# Fitting a minibinder to a helical face of Sigma-W factor

The surface to be covered on Sigma-W factor from Capnocytophaga canimorsus was mostly helical, with hydrophobic side chains lying among polar and charged ones.

Target sequence: MNNQEILSKKIKEAKEGNQKAFSYLLDEFWTDVYNFQQKRIGDENDVEDVVIQTFAKAFDKINTYNEEFAFKTWLIAISKNVHVDMIRDRKRSLLHTFRPEENEVITIADETPTVEDRLIIEQNLHRLLICIKQLKEPYRTIIQLRYLQEKSYKEIAEITANTLSNVKVVLLRAKKMLAEIIRNS

Starting minibinder, 90 residues: MSKEEIEKEVDRLSKVLKKVMKMKSVKEALRAIKREFKDTILSPSSIRKVRAFVIMLQKKLKKSGGKVDYEEELKRFRKLLRELFEEELQ

Folding the sequences together gives this model.
Amino acid sequence: MNNQEILSKKIKEAKEGNQKAFSYLLDEFWTDVYNFQQKRIGDENDVEDVVIQTFAKAFDKINTYNEEFAFKTWLIAISKNVHVDMIRDRKRSLLHTFRPEENEVITIADETPTVEDRLIIEQNLHRLLICIKQLKEPYRTIIQLRYLQEKSYKEIAEITANTLSNVKVVLLRAKKMLAEIIRNS
Amino acid sequence: MSKEEIEKEVDRLSKVLKKVMKMKSVKEALRAIKREFKDTILSPSSIRKVRAFVIMLQKKLKKSGGKVDYEEELKRFRKLLRELFEEELQ
């Protein structure tokens, strides 16, 4: 049985409530989610808290996962949501103590789940694909390479014969256009 | 480590479930698990699984307004703990 077949089996078992399957998925994807969030969160205890809550939320929602997105991609989208929720909870606590703080605004803006993250979490690939098809080239291709095929910026630069800097600029523009298309759809 | 020692540890550790079910803060619950499990033979990976179980239970309690079968959840929690201890001793 290859790795993809094992993963599909474990996801099916997790949907049925099998604790060993939950344990397998947590072990398999822990490092991916941790590394993603570690780059964005300075406090190691906060990183671990976000990652654990990510898996707990994912396992609560596992019945809605249908394999149209990679499981890792789905977990990462959930982890962005969890992190924003933690920041918002922290702000509400600070407001209760009558201490308004501005520092988290910049972090929240950079890490706020995008409209496409919401579609990924909701497993609405059909809707997302329809919106992606409305993008003009080169924006459609670069979005597909980045988010559907999970290519790195370096790989995209090689595939599209572009510089790394140009890939970043074009991808940023493509994301803004996609978000607008999703909002108007 | 004997089966008797495992069951004794499972009994001791399972008591944390009742405390966590009363906690309002996810962060408080995660810290309680870390404190109760720090002197066990369980690996950090195993303790993460325990914390994920507890957080899922808290979410169920919140969604259901506290209408969760405690005895069934305790049975599931104890089964998880036994499996984790057995895995550590292999």

All structures and binding effects described here came from computation rather than measurement. Each design was made from the best one so far, called the parent, and compared with it. Residues belong to the binder unless identified as the target's.

## Helix 3 and the target's charged residues

The first design, K59F, replaced a helix 3 lysine that only grazed target K57. With this mutation, the binder ended up with far worse predicted binding. No reliable pose emerged, leaving the cause uncertain, although a rigid ring may have fitted poorly here.

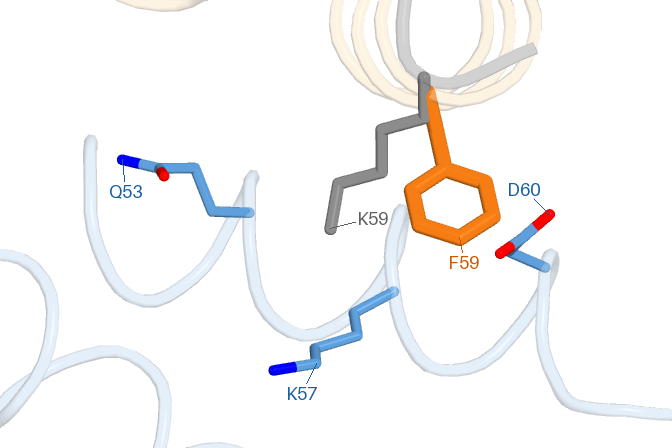
K59F overlaid on the parent's pose near target Q53, K57 and D60, with the old side chain gray, the new one orange and target residues blue. Only one of the repeated predictions is pictured each time, with dashes for its possible hydrogen bonds; a bond that most other predictions lack is treated as absent in the text.

R51M replaced an arginine that formed a salt bridge with target E48 and rested against target I52. The variant seemed, in the model, to bind about as strongly as the parent and was not kept. Methionine still touched target I52, but the binder shifted. New salt bridges from R31 to target D49 and from K34 to target E48 may have offset the lost one.

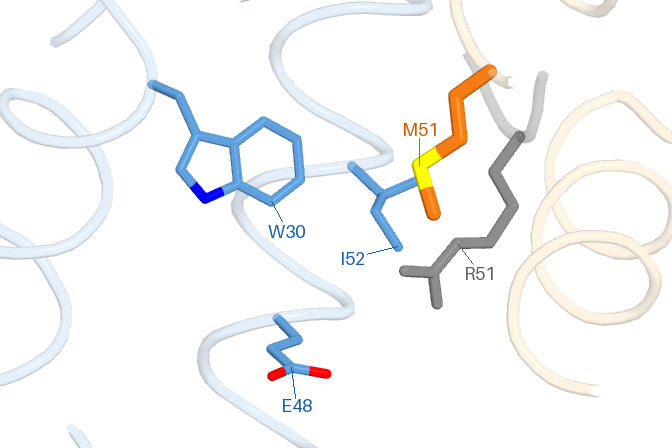
R51M with target W30, E48 and I52.

## The helix 4 flank

R76F changed a helix 4 arginine with no consistent target contact. Under this mutation, predicted affinity moved downward, and the arginine stayed. Phenylalanine made no lasting contact either, so the contacts did not explain the decline.

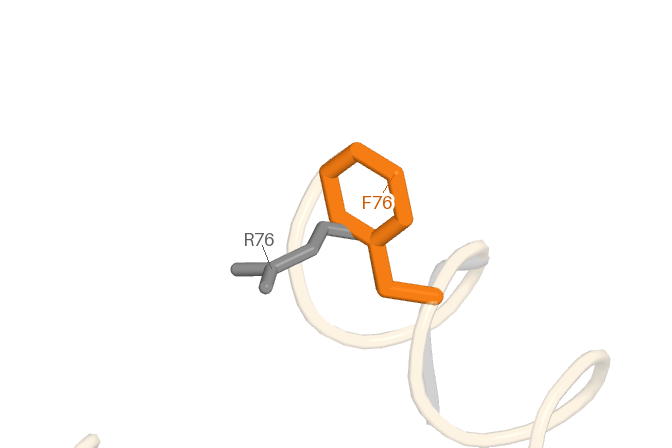
R76F, with the parent overlaid on the new pose and no target residue near enough to draw.

E83W replaced a glutamate farther along helix 4 that just reached target K20. Once the binder acquired it, the complex was predicted to be more stable, and this design became the parent. Tryptophan lay against target K20 and S23, probably burying more surface. Elsewhere, R51 gained a salt bridge with target D49, and K59 settled against target K57.

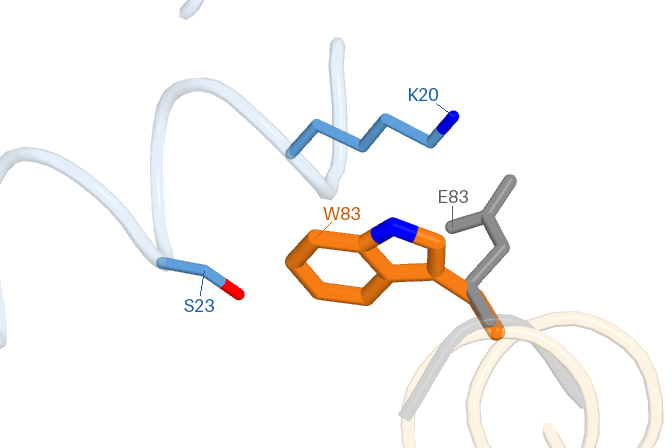
E83W with target K20 and S23.

W83F put a smaller ring in place of the tryptophan covering target K20 and S23. By the model's reckoning, the variant was a weaker binder than the parent, so W83 remained. Phenylalanine touched the same residues, while I55 gained packing and K59 lost its contact with target K57. Tryptophan's broader ring and polar NH may have suited this polar patch better.

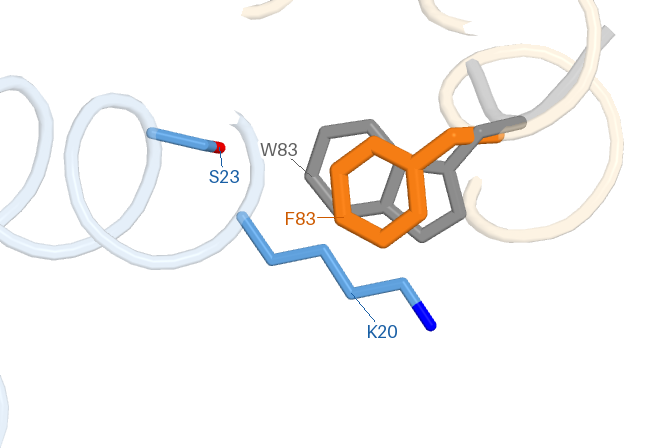
W83F with target K20 and S23.

## Helices 2 and 3 along the target face

L30F enlarged a helix 2 leucine that leaned on target D49. The binder ended up with about the same predicted binding as before, and leucine was retained. The ring reached target I52 as well as target D49, but the added contact brought no evident benefit.

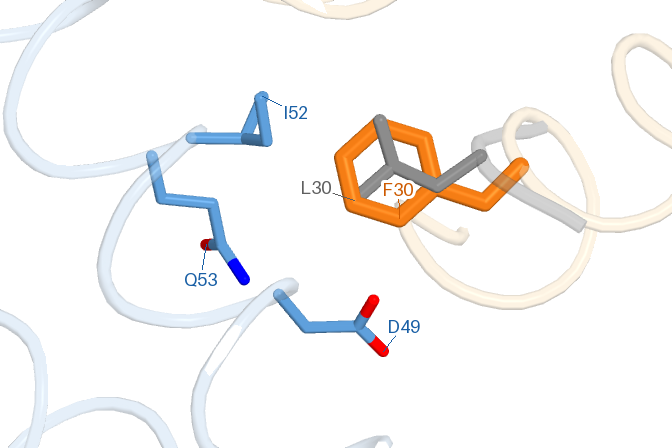
L30F with target D49, I52 and Q53.

R31L/K49I replaced a helix 2 arginine with no regular target partner and a helix 3 lysine that touched target S23 and formed a salt bridge with target D27. The variant appeared in the prediction to bind far less strongly than the parent and could not be placed reliably. Losing the salt bridge was a plausible cause, but neither mutation was tested alone.

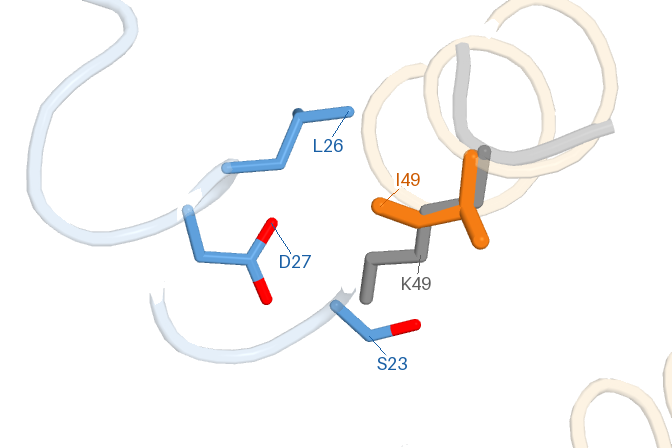
K49I overlaid on the parent's pose, with target S23, L26 and D27.

M56W exchanged a helix 3 methionine nestled against target F22, A56 and F59. Under this mutation, computed affinity rose, and the new parent carried M56W/E83W. Tryptophan contacted target A56, F59 and D60, while F53 gained packing against target Q19 and K59 lost it against target K57. A broad ring probably covered this largely hydrophobic patch better than a flexible chain.

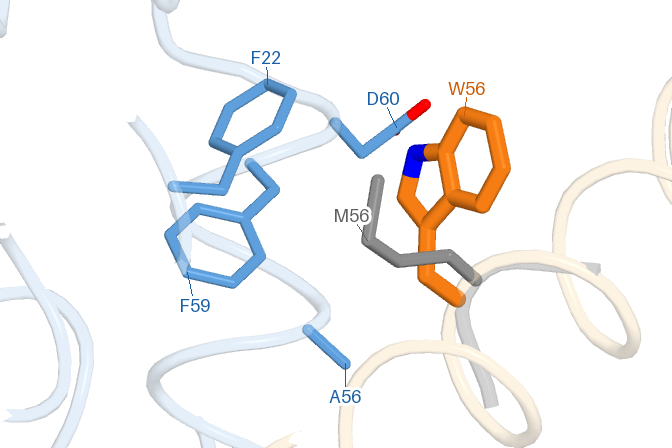
M56W with target F22, A56, F59 and D60.

S45D altered a helix 3 serine that was hydrogen-bonded to target D27. With aspartate there, the complex was expected to be less stable, and serine was kept. The new residue held no consistent contact. The likely cost was exchanging a hydrogen-bond donor for a negative charge beside another carboxylate.

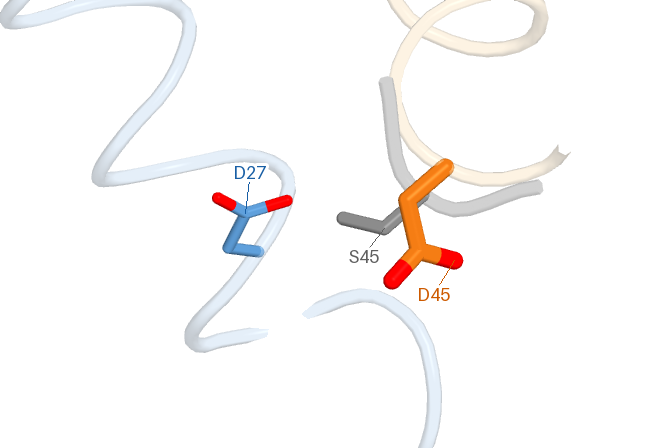
S45D with target D27.

R48V/F53Q changed two helix 3 residues: an arginine lying across target W30 and I52, and a phenylalanine resting on target Q19. The model judged the variant a far weaker binder than the parent. Valine kept both of arginine's partners and added target L26, whereas glutamine only brushed target Q19 and F22. S45 lost its hydrogen bond to target D27, although R76 gained a backbone hydrogen bond with target Q19. The smaller side chains may have buried less surface, but their effects could not be separated.

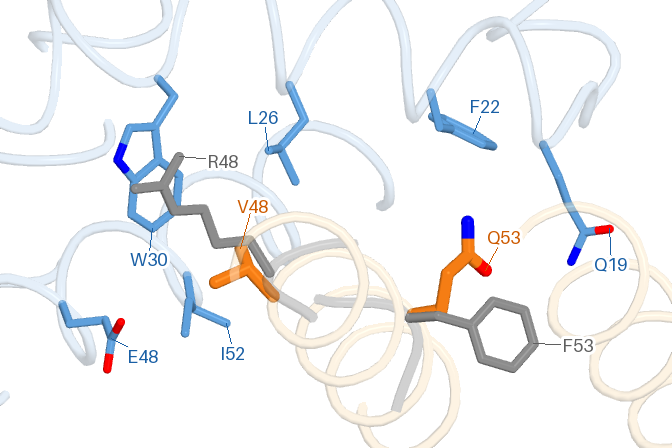
R48V/F53Q with target Q19, F22, L26, W30, E48 and I52.

S45N/W56K replaced both the serine bonded to target D27 and the tryptophan covering target A56, F59 and D60. As for this pair, the binder ended up binding far worse in the model, with no dependable pose. Putting a charge on the hydrophobic patch may have been costly, though asparagine could also have contributed.

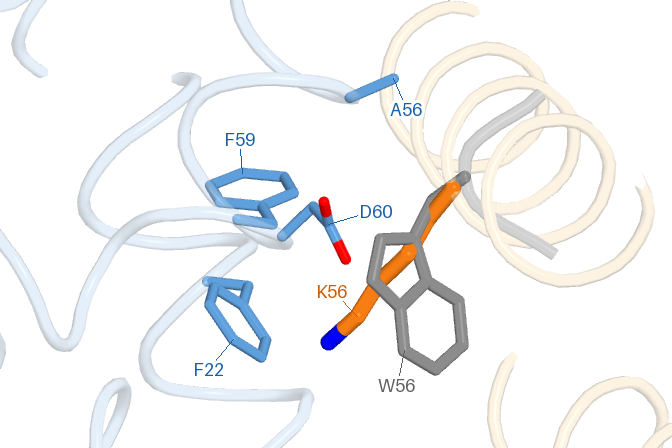
W56K overlaid on the parent's pose, with target F22, A56, F59 and D60.

## The periphery at helix 1

K22E, still on the M56W/E83W parent, reversed the charge of a helix 1 lysine without a persistent target contact. The variant seemed to match the parent in predicted binding and was set aside. Glutamate found no steady partner either, which probably explained the indifference.

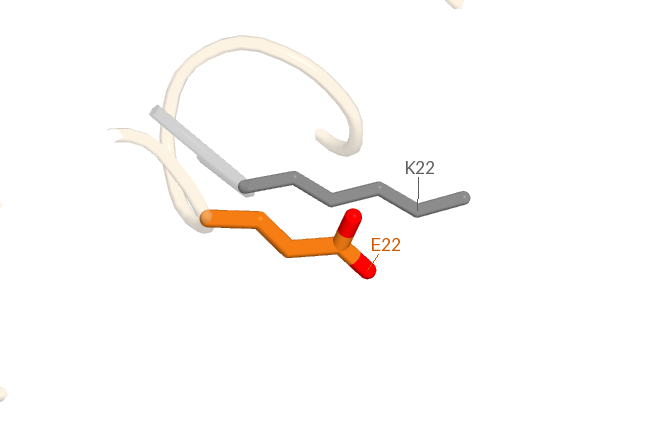
K22E, with no target residue near enough to draw.

## Around target Q19 and K57

F53W/K59L changed the phenylalanine on target Q19 and the lysine that now only skimmed target Q53. Under these mutations, predicted affinity moved upward, and both passed into the parent. Tryptophan spanned target Q19 and F22, and leucine fitted against target A56, K57 and D60. In addition, W56 reached target F22, K63 packed against target D60, and R76 made a backbone hydrogen bond with target Q19. Closer packing along helix 3 was the likely reason, though neither mutation could be credited alone. Leucine may have fitted where the bulkier phenylalanine had not, but the parents also differed.

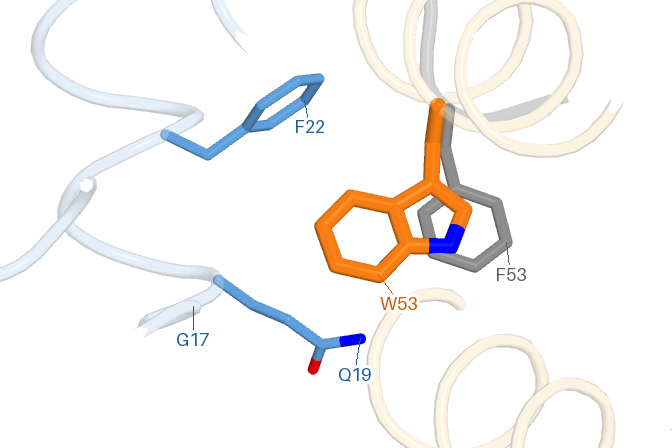
F53W with target G17, Q19 and F22.

R76N shortened the arginine that now made the backbone hydrogen bond with target Q19. With this mutation, the complex was predicted to be about as stable as before, and the parent stood. Asparagine preserved the bond, suggesting that it did not require arginine, although W53 lost its packing against target Q19 and F22.

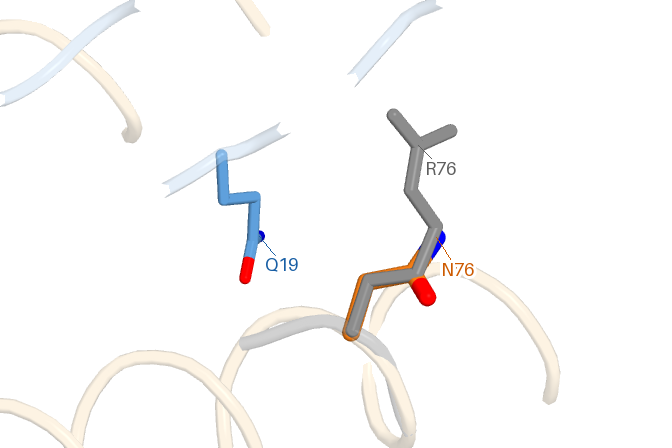
R76N with target Q19, the parent overlaid on the new pose.

L80F enlarged a helix 4 leucine in marginal contact with target Q19 and S23. By the model's reckoning, the variant was about as good a binder as the parent, and it was not adopted. The ring met target Q19 and F22, and K49 gained a hydrogen bond to target S23, but R48 lost contact with target I52. These changes may have cancelled out.

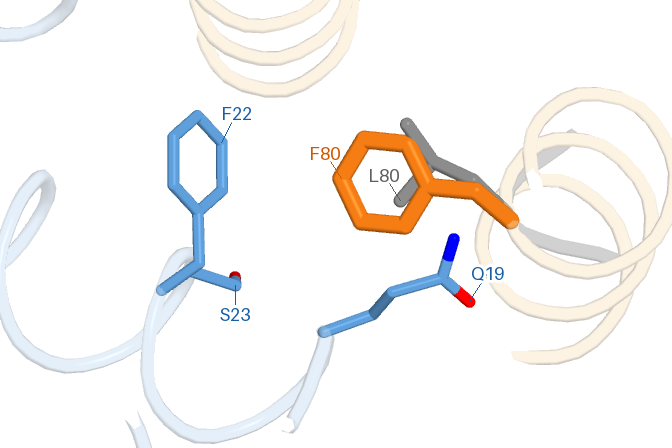
L80F with target Q19, F22 and S23.

## Around target I52

R51M was tried again, now in a parent whose arginine formed salt bridges with both target E48 and D49 while touching target I52. This time the binder ended up with far worse predicted binding. Methionine stayed against target I52, but the pose shifted, and V26, L30 and S45 lost their contacts. New salt bridges from K27 and K34 apparently could not compensate. The arginine may have become more important as the interface around it changed.

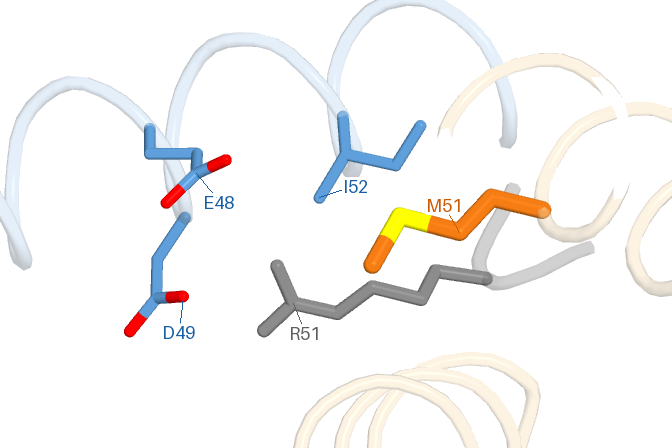
R51M with target E48, D49 and I52.

A52G removed a helix 3 methyl group that lightly touched target F22, L26, I52, F55 and A56. The variant appeared, by computation, to bind far less strongly than the parent, and no trustworthy pose was found. Glycine may have left a hydrophobic gap, destabilized the helix, or both.

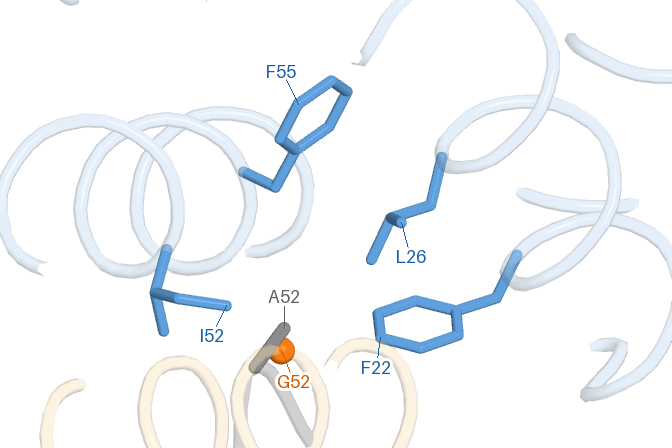
A52G overlaid on the parent's pose, with target F22, L26, I52 and F55.

## The interface as a whole

The best design carried F53W/M56W/K59L/E83W. It had a confidently modelled interface and was predicted to bind far better than the starting minibinder.

Final sequence: MSKEEIEKEVDRLSKVLKKVMKMKSVKEALRAIKREFKDTILSPSSIRKVRAWVIWLQLKLKKSGGKVDYEEELKRFRKLLRWLFEEELQ

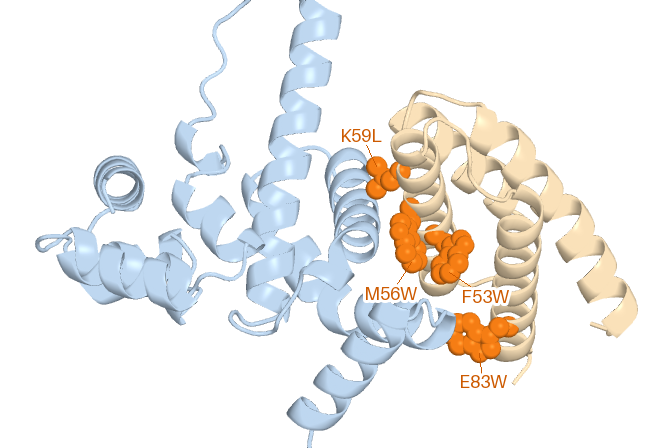
The final complex, with the target pale blue, the binder pale orange and the side chains changed from the start as orange spheres.

The predictions favored a hydrophobic face on helix 3: alanine at 52, tryptophan at 56 over target F22, A56 and F59, and W53 and L59 as a pair. On helix 4, they preferred tryptophan at 83 to glutamate or phenylalanine. Around this packing, they favored polar partners for the target's acids, with S45 and K49 at target D27 and R51 at target E48 and D49. R48 covered target W30 and I52, and K63, never varied, paired with target D60.

The predictions argued against aspartate at 45, glycine at 52, phenylalanine at 59 or 76, and methionine at 51 in the refined interface. They also disfavored R31L/K49I, R48V/F53Q and S45N/W56K, each tested only as a pair. Phenylalanine at 30 or 80 added contacts without improving predicted affinity, so large rings were favored only at particular sites.